# An antibody Fv against an acidic face of ThiS

An aspartate sits at the heart of this site, on a helix it shares with a glutamine, a second aspartate and a histidine. It belongs to the target, the sulfur carrier protein ThiS from Staphylococcus, where neighboring loops add glutamates, threonines and exposed backbone. All structures and binding outcomes here are model predictions, not measurements.

Target: MEVFVNGEQQQFEEGTTVQDILDHFGIEAKRMAVERNAAVVKRSAWATTEVQQDDRLELLEFVGGG

Starting design: VH: QVQLQQSGTELKKPGASVKISCKATGYTFTEFIMEWIKQRPGHGLEWIGEINPSIGQTNYNENFKGKATFTANTSSNTVYMQLSSLTSEDSAVYYCARQFYSRRIDYWGQGTLVTVSA VL: DIVMTQSQKFMSTSVGDRVSVTCKASQNVDVYLAWYQEKPGQSPKTLIYSAIVRFSGVPDRFTGSASGTDFTLTITNVQSEDLAEYFCQQYNDLPLTFGGGTKLEIK

Structure prediction before any mutation:
């Protein structure tokens, strides 16, 4: 399954969630916002939101609060 | 399709060791961590630990440190668990299971019965 | 370690019934909870992950739910092939820990 993460093509198995992608990249949830196809995915939904073929994810880091 | 094929039944005497194999097919072996789980009647399921087959990094439940040792062979897509100094408490069914990216298990091996008796 | 408690070790039901298997975590595990089915003579099979999400190929008569640290697997329209032991498992913290299991018998 092909998904775009911050504009780069990535390969994931079917059933991959937003949380799975963050864990794959070793990204800490406290400092991140996620958009899927230009819509915000709430943090409470990351572990239950399965991504689909050709989805575009933007992983956005909060810089103000270091 | 993901498949985990484990080695067959083992009959061992106390004090011996045993090495169980788990061969993976249907996916990219080095992308996923492999879990090991013990099932014994009256004790339910116990997590033994895990191995990242790409780098050989292991993580053991404290209760199994010194008992279990994991290795991986990326040429054969196989992980191994060795159990040392066997006692009757090591008699159990042992499973390998694939961890999907976030520590959740998606596929289980068929299990390997180990029986330890004098 | 997080203790997972399945208070009912055995449950009995009939084909067509609705049954609920419960599981309680000793502390918050968020949604990081899975349910497994182990049929006689077979290895465990994943039913539910993230507390509520059905694994691929699992019939929709299996439903997961959560309220705080209380988790429930509900089986509606029970079928004879649902004869199994059901385990919950948390994956919020290491070590991974399992419930003691609930054996479902079908009359």
């Amino acid at each position: 399954m092909e998904v775009f993460v911050n504009g780069e093509q990535q390969q994931f198995e079917e059933g991959t969630t937003v949380q799975d992608i963050l864990d794959h990249f070793g990204i800490e949830a406290k400092r991140m916002a996620v958009e899927r196809n230009a819509a915000v995915v709430k943090r409470s939904a990351w572990a239950t939101t399965e991504v689909q073929q050709d989805d575009r994810l933007e992983l956005l880091e909060f810089v103000g609060g270091g | 399709q993901v498949q985990l094929q484990q080695s067959g039944t083992e009959l061992k005497k106390p004090g011996a060791s045993v090495k169980i194999s788990c061969k993976a097919t249907g996916y990219t072996f080095t992308e996923f961590i492999m879990e090991w789980i013990k099932q014994r009647p009256g004790h339910g399921l116990e997590w033994i630990g895990e191995i990242n087959p790409s780098i050989g990094q292991t993580n053991y439940n404290e209760n199994f440190k010194g008992k279990a040792t994991f290795t991986a062979n990326t040429s054969s897509n196989t992980v191994y668990m060795q159990l040392s100094s066997l006692t009757s408490e090591d008699s159990a069914v042992y499973y390998c299971a694939r961890q999907f990216y976030s520590r959740r298990i998606d596929y289980w091996g068929q299990g390997t019965l180990v029986t330890v008796s004098a | 370690d997080i203790v997972m408690t399945q208070s009912q070790k055995f449950m009995s039901t009939s084909v067509g019934d609705r049954v609920s298997v419960t599981c309680k975590a000793s502390q918050n595990v968020d949604v990081y909870l899975a349910w497994y089915q182990e049929k006689p003579g077979q290895s465990p099979k994943t039913l539910i992950y993230s507390a509520i999400v059905r694994f691929s190929g699992v019939p929709d008569r299996f439903t997961g739910s959560a309220s705080g640290t209380d988790f429930t697997l509900t089986i509606t329209n029970v079928q004879s092939e649902d004869l199994a032991e059901y385990f919950c498992q948390q994956y919020n913290d290491l070590p991974l820990t399992f419930g003691g299991g609930t054996k479902l018998e079908i009359k």

Binder residues are labeled VH or VL and numbered sequentially along each chain; residues without a chain label are the target's. At the start, CDR-H3 covers E13, T16 and the central aspartate, D20, with VH R98 and VH R104 forming salt bridges to E13 and D20 respectively. CDR-L2 meets the loop around A47 and T48. Each variant is built on the working design, the best so far, and compared with it.

## CDR-L1 and the outer contacts

I read VL Y32→F as a predicted gain for binding. This CDR-L1 tyrosine hydrogen-bonds to Q19, whereas phenylalanine, lacking the hydroxyl, simply rests against it. Elsewhere, VH Y101 reaches H24, and VH S102 trades its hydrogen bond to D23 for close contact with D20 and D23. The Q19 hydrogen bond appears dispensable, and the benefit may come from the resettling of CDR-H3. The substitution enters the working design.

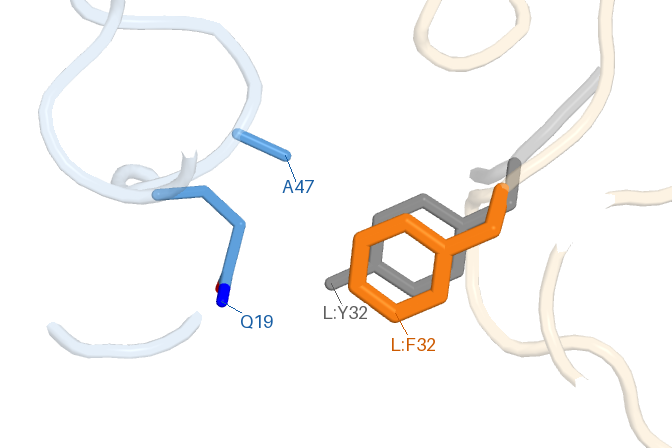
VL Y32→F beside Q19 and A47, with the old side chain gray, the new one orange and target residues blue. Only one of the repeated predictions is pictured each time, with dashes for its possible hydrogen bonds; a bond that most other predictions lack is treated as absent in the text.

Swapping in VH F32→I and VL V53→H is expected to leave a much weaker binder. VH F32 in CDR-H1 lies against E13, and VL V53 in CDR-L2 against T48. The variant has no reliable docking position, so its contacts are unknown. Losing the flat ring or placing a polar imidazole against the threonine could each be responsible. Neither is kept.

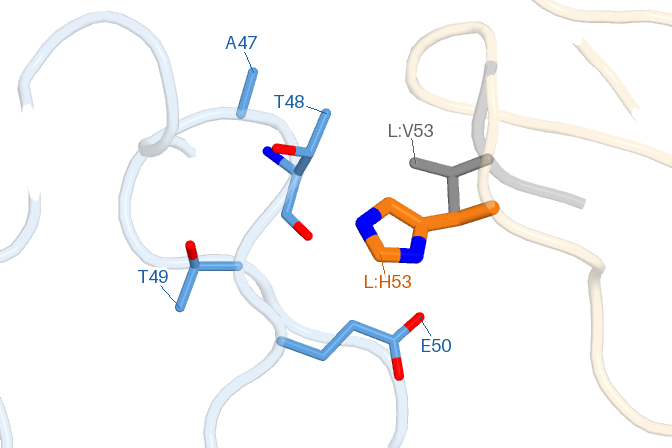
VL V53→H with target residues A47, T48, T49 and E50.

## CDR-H3 and the loop around G15

Relative to the working design, the combination of VH Q99→R, VH F100→Y, VL V53→L and VL D93→S strongly favors complex formation in the model. VH Y100 keeps the phenylalanine's contacts with E13, T16 and D20 and adds hydrogen bonds to T16 and the E13 backbone. The longer VL L53 reaches E50 as well as T48. VH 99 and VL 93 make no lasting contact before or after, though both changes make the binder more positive, which may suit an acidic target.

Nearby, VH R103 now leans on Q19 and D23 and forms a salt bridge with the latter, while VH F32 lets go of E13 and VH S102 of D20. No substitution can be credited alone, and all four carry forward.

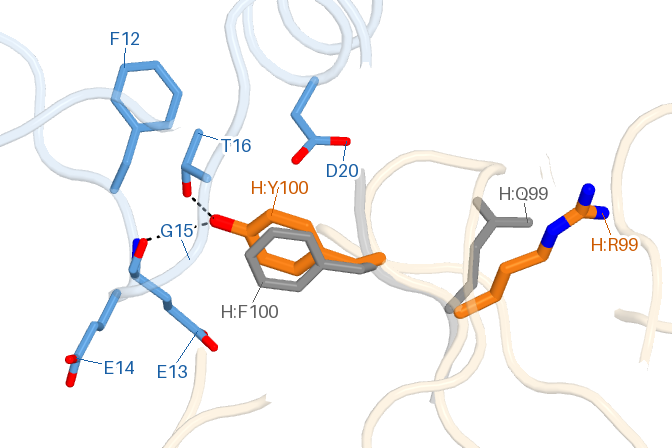
VH F100→Y and VH Q99→R with the target stretch F12 to T16 and D20.

Carrying VH R104→Y and VL I52→Y, the binder is predicted to fall far short of the working design. VH R104 ties the G15 backbone to the D20 carboxylate, and VL I52 sits against T48. The complex becomes too uncertain to read. Tyrosine cannot replace the arginine's salt bridge, and a ring may crowd T48. Both are dropped.

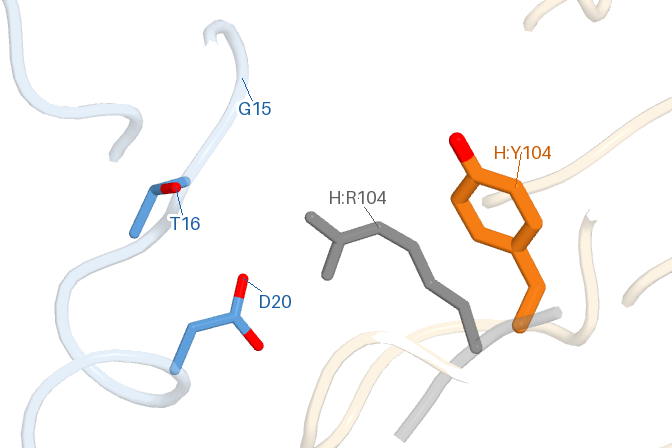
VH R104→Y near G15, T16 and D20.

## CDR-H1 and CDR-L1

Predicted binding after VH I33→P and VL F32→Y: improved, tentatively. VH 33 has no steady contact as either residue. VL F32 by now rests against A47, and the restored tyrosine does the same, without regaining its Q19 hydrogen bond. VL L53 loses touch with E50. The contacts do not explain the gain; proline may help shape CDR-H1, but it is not tested alone. Both substitutions join the working design.

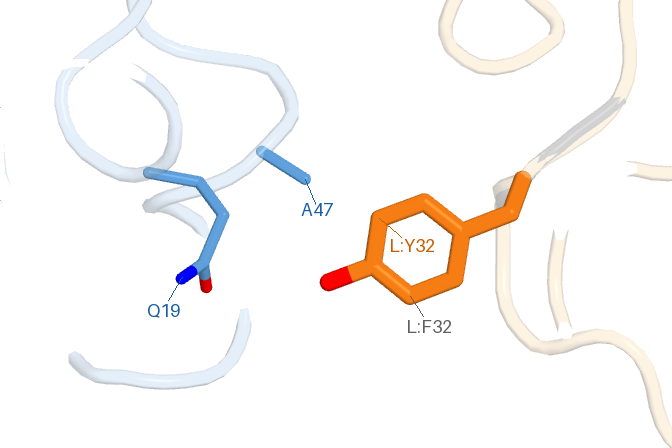
VL F32→Y with Q19 and A47.

## The helix face and the A47 backbone

As I read the model, VH Y100→F, VH Y101→D, VH R103→G and VH Y107→F together are a large loss for binding. No dependable pose emerges. The set removes the hydroxyl of VH Y100, the VH R103 salt bridge to D23, and the VH Y101 ring, which covers F12, D20 and H24 and hydrogen-bonds to H24. An aspartate there could also be repelled by D20 and D23. VH Y107 only grazes E13. The variant is set aside.

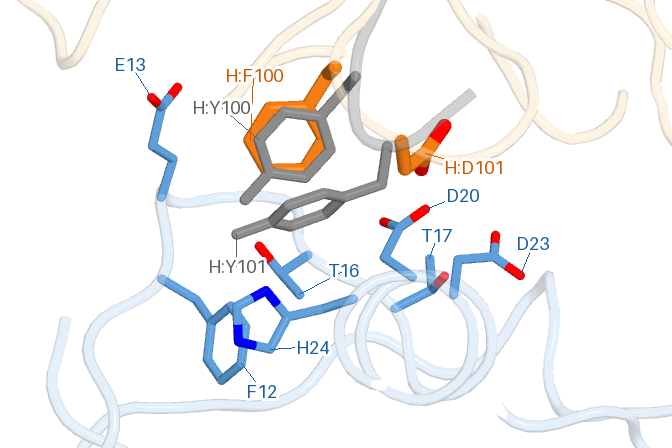
VH Y100→F and VH Y101→D, laid onto the working design's pose, near F12, E13, T16, D20, D23 and H24.

Introducing VL S50→D alone should, by prediction, make a far weaker binder. The small CDR-L2 serine hydrogen-bonds to the A47 backbone, and with aspartate the model cannot place the Fv convincingly. A carboxylate is larger, costly to bury and unable to donate a hydrogen bond to a backbone carbonyl, any of which could explain this. Serine stays.

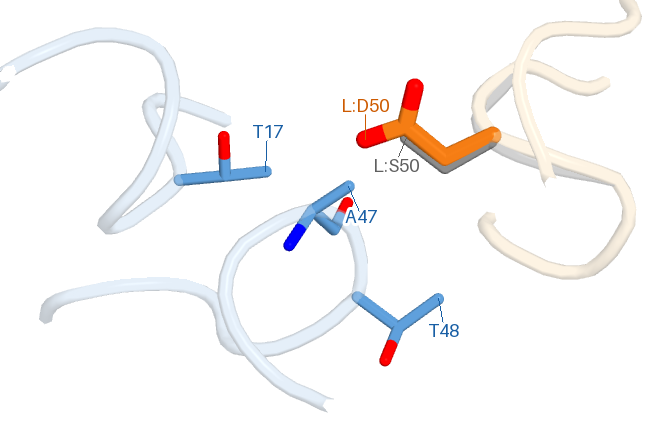
VL S50→D, laid onto the working design's pose, beside T17, A47 and T48.

Against the working design, VH R103→K seems to leave modeled complex formation about the same. Lysine keeps the salt bridge to D23 and gives up the arginine's contact with Q19. This suggests that positive charge matters more here than the shape of the side chain. With no clear advantage for lysine, arginine remains.

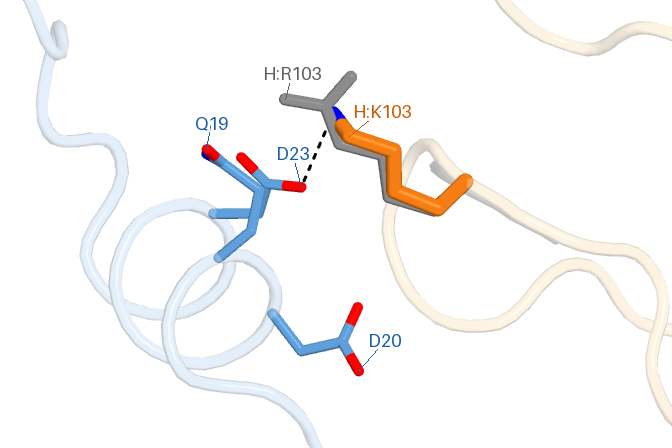
VH R103→K with Q19, D20 and D23.

## Contacts across both chains

The variant with VH R104→K, VL V31→D, VL L53→T and VL L96→Y greatly underperforms the working design in predicted binding. Its placement is unresolved. Lysine retains the charge but may not span G15 and D20 as the branched guanidinium does. VL V31 and VL L53 both touch T48 and become more polar, while VL L96 has no regular target contact. The blame cannot be divided, and none is kept.

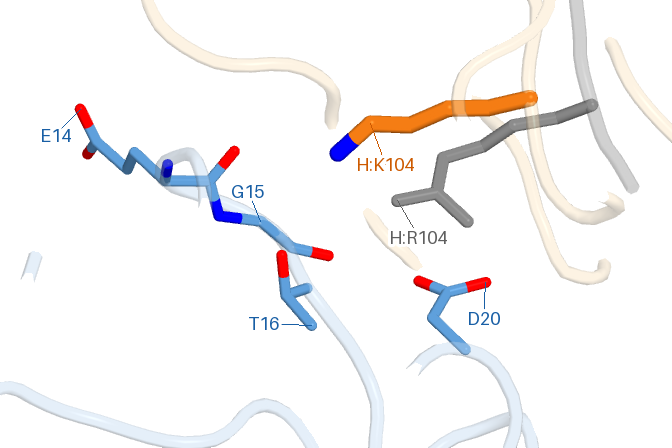
VH R104→K, laid onto the working design's pose, near E14, G15, T16 and D20.

Computed binding after VH Y100→W, VH Y101→N, VH Y107→H and VL Y49→Q: sharply reduced, with no trustworthy pose. Tryptophan lacks the hydroxyl that suits the E13 backbone and T16, and asparagine is probably too short to cover F12 and H24. The framework residue VL Y49, which now lies against G15 and hydrogen-bonds to its backbone, loses its ring. VH Y107 is peripheral. The working design stands.

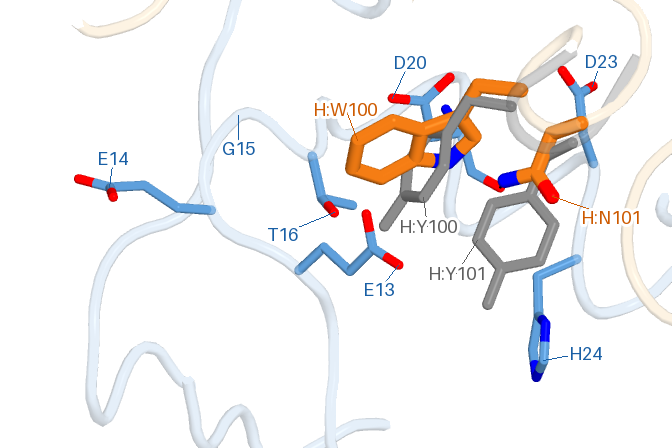
VH Y100→W and VH Y101→N with E13 to T16, D20, D23 and H24.

To my eye, VH Y101→N by itself is a predicted loss for binding. Asparagine finds a hydrogen bond to the D20 backbone but gives up the ring's contacts with F12, D20 and H24, along with the H24 hydrogen bond. Its neighbor VH Y100 also loses its packing against T16. A small polar group apparently cannot compensate for that aromatic surface, so tyrosine stays. The drop is milder than in the preceding variant, implying that the other substitutions contribute there.

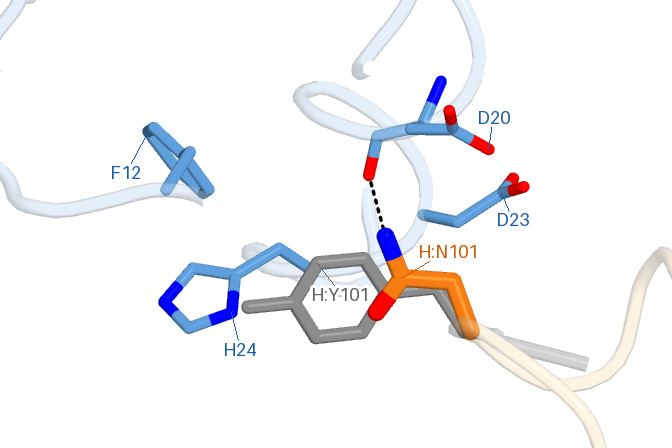
VH Y101→N with F12, D20, D23 and H24.

## The CDR-L2 edge and the CDR-H3 rings

Putting in VH Y100→S, VL Y49→Q, VL I52→H and VL S56→N is expected to weaken binding greatly. The model settles on no firm arrangement. Serine has a hydroxyl but lacks the reach and surface that VH Y100 offers E13, T16 and D20. The ring against G15 and the aliphatic contact with T48 are also replaced, while VL S56 merely brushes E14. All four are discarded.

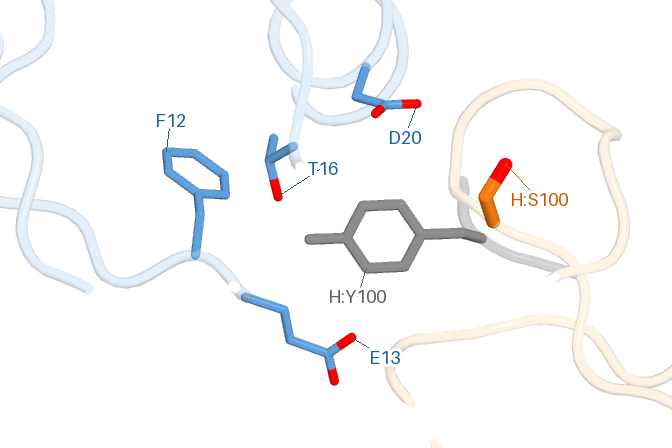
VH Y100→S near F12, E13, T16 and D20.

Compared with the working design, VL V31→I with VL L53→F appears to strongly disfavor the modeled complex. Both original residues touch T48, and the variant cannot be positioned with confidence. Since both replacements are hydrophobic but larger, crowding around T48 is a plausible cause. Valine and leucine remain.

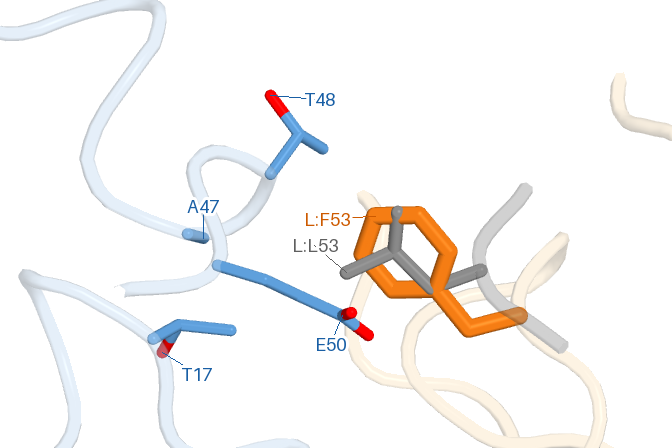
VL L53→F with T17, A47, T48 and E50.

With VH Y101→W and VL Y49→F, the binder trails the working design in predicted affinity. Tryptophan still covers F12, D20 and H24, and phenylalanine still lies against G15, but the hydrogen bonds to H24 and the G15 backbone disappear. Ring contact alone seems insufficient at one or both positions. Both tyrosines stay.

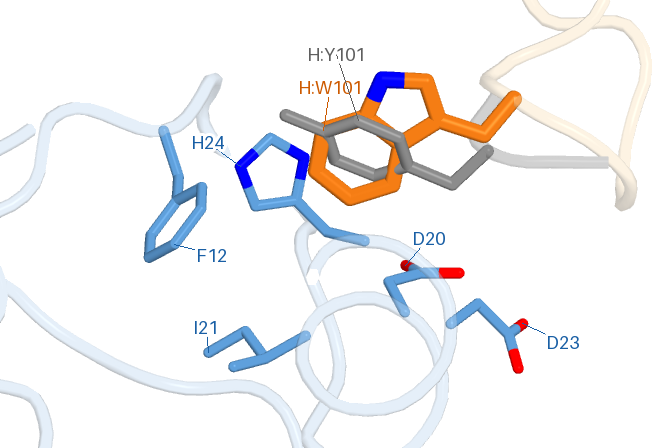
VH Y101→W with F12, D20, I21, D23 and H24.

Modeled binding after VH Y100→K, VH Y101→W, VL S50→F and VL I52→N: much reduced, with the pose uncertain. Lysine offers charge near E13 and D20 but no ring, and tryptophan replaces the hydrogen-bonding partner of H24. Phenylalanine brings bulk and no hydroxyl to the A47 backbone, while asparagine makes the T48 contact polar. Any of these could contribute, and none carries forward.

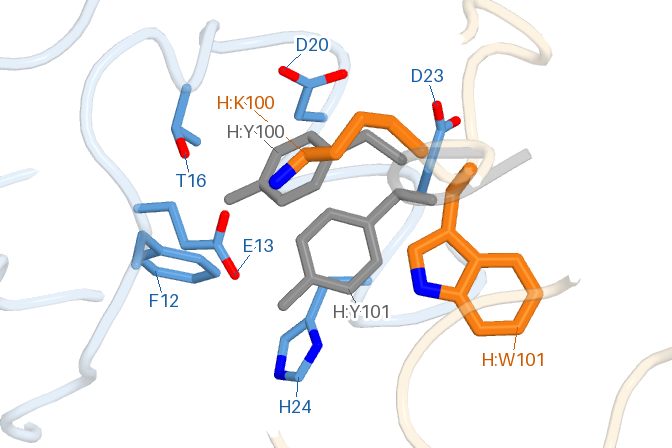
VH Y101→W and VH Y100→K, laid onto the working design's pose, near F12, E13, T16, D20, D23 and H24.

## The assembled interface

The best design overall carries VH I33→P, VH Q99→R, VH F100→Y, VL V53→L and VL D93→S, with VL 32 back to tyrosine. Its interface is modeled with confidence, and its predicted binding is far better than the starting design's.

Final design: VH: QVQLQQSGTELKKPGASVKISCKATGYTFTEFPMEWIKQRPGHGLEWIGEINPSIGQTNYNENFKGKATFTANTSSNTVYMQLSSLTSEDSAVYYCARRYYSRRIDYWGQGTLVTVSA VL: DIVMTQSQKFMSTSVGDRVSVTCKASQNVDVYLAWYQEKPGQSPKTLIYSAILRFSGVPDRFTGSASGTDFTLTITNVQSEDLAEYFCQQYNSLPLTFGGGTKLEIK

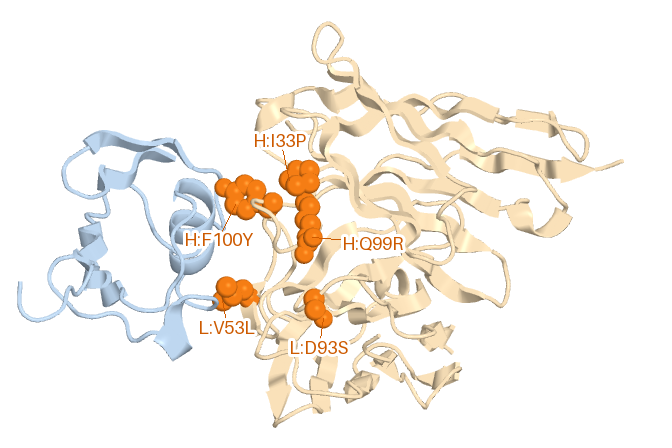
The whole final complex, with the target pale blue, the binder pale orange and side chains that differ from the start as orange spheres.

The predictions favor a CDR-H3 that meets the target's acids with positive charge: VH R98 at E13, VH R104 at D20 and the G15 backbone, and arginine or lysine at VH 103 for D23. They also favor tyrosines that combine ring contact with hydrogen bonding: VH Y100 at E13 and T16, VH Y101 at F12, D20 and H24, and VL Y49 at G15. The A47 and T48 loop suits a small serine at VL 50 and modest aliphatic side chains at VL 31, 52 and 53, with a ring at VL 32 beside A47.

The clearest things to avoid are aspartate at VL 50 and a small polar replacement such as asparagine at VH 101, each unfavorable on its own in the model. Replacing VH R104 or VH Y100, or putting aromatic or polar side chains against T48, also looks unfavorable, though that evidence comes only from combined substitutions.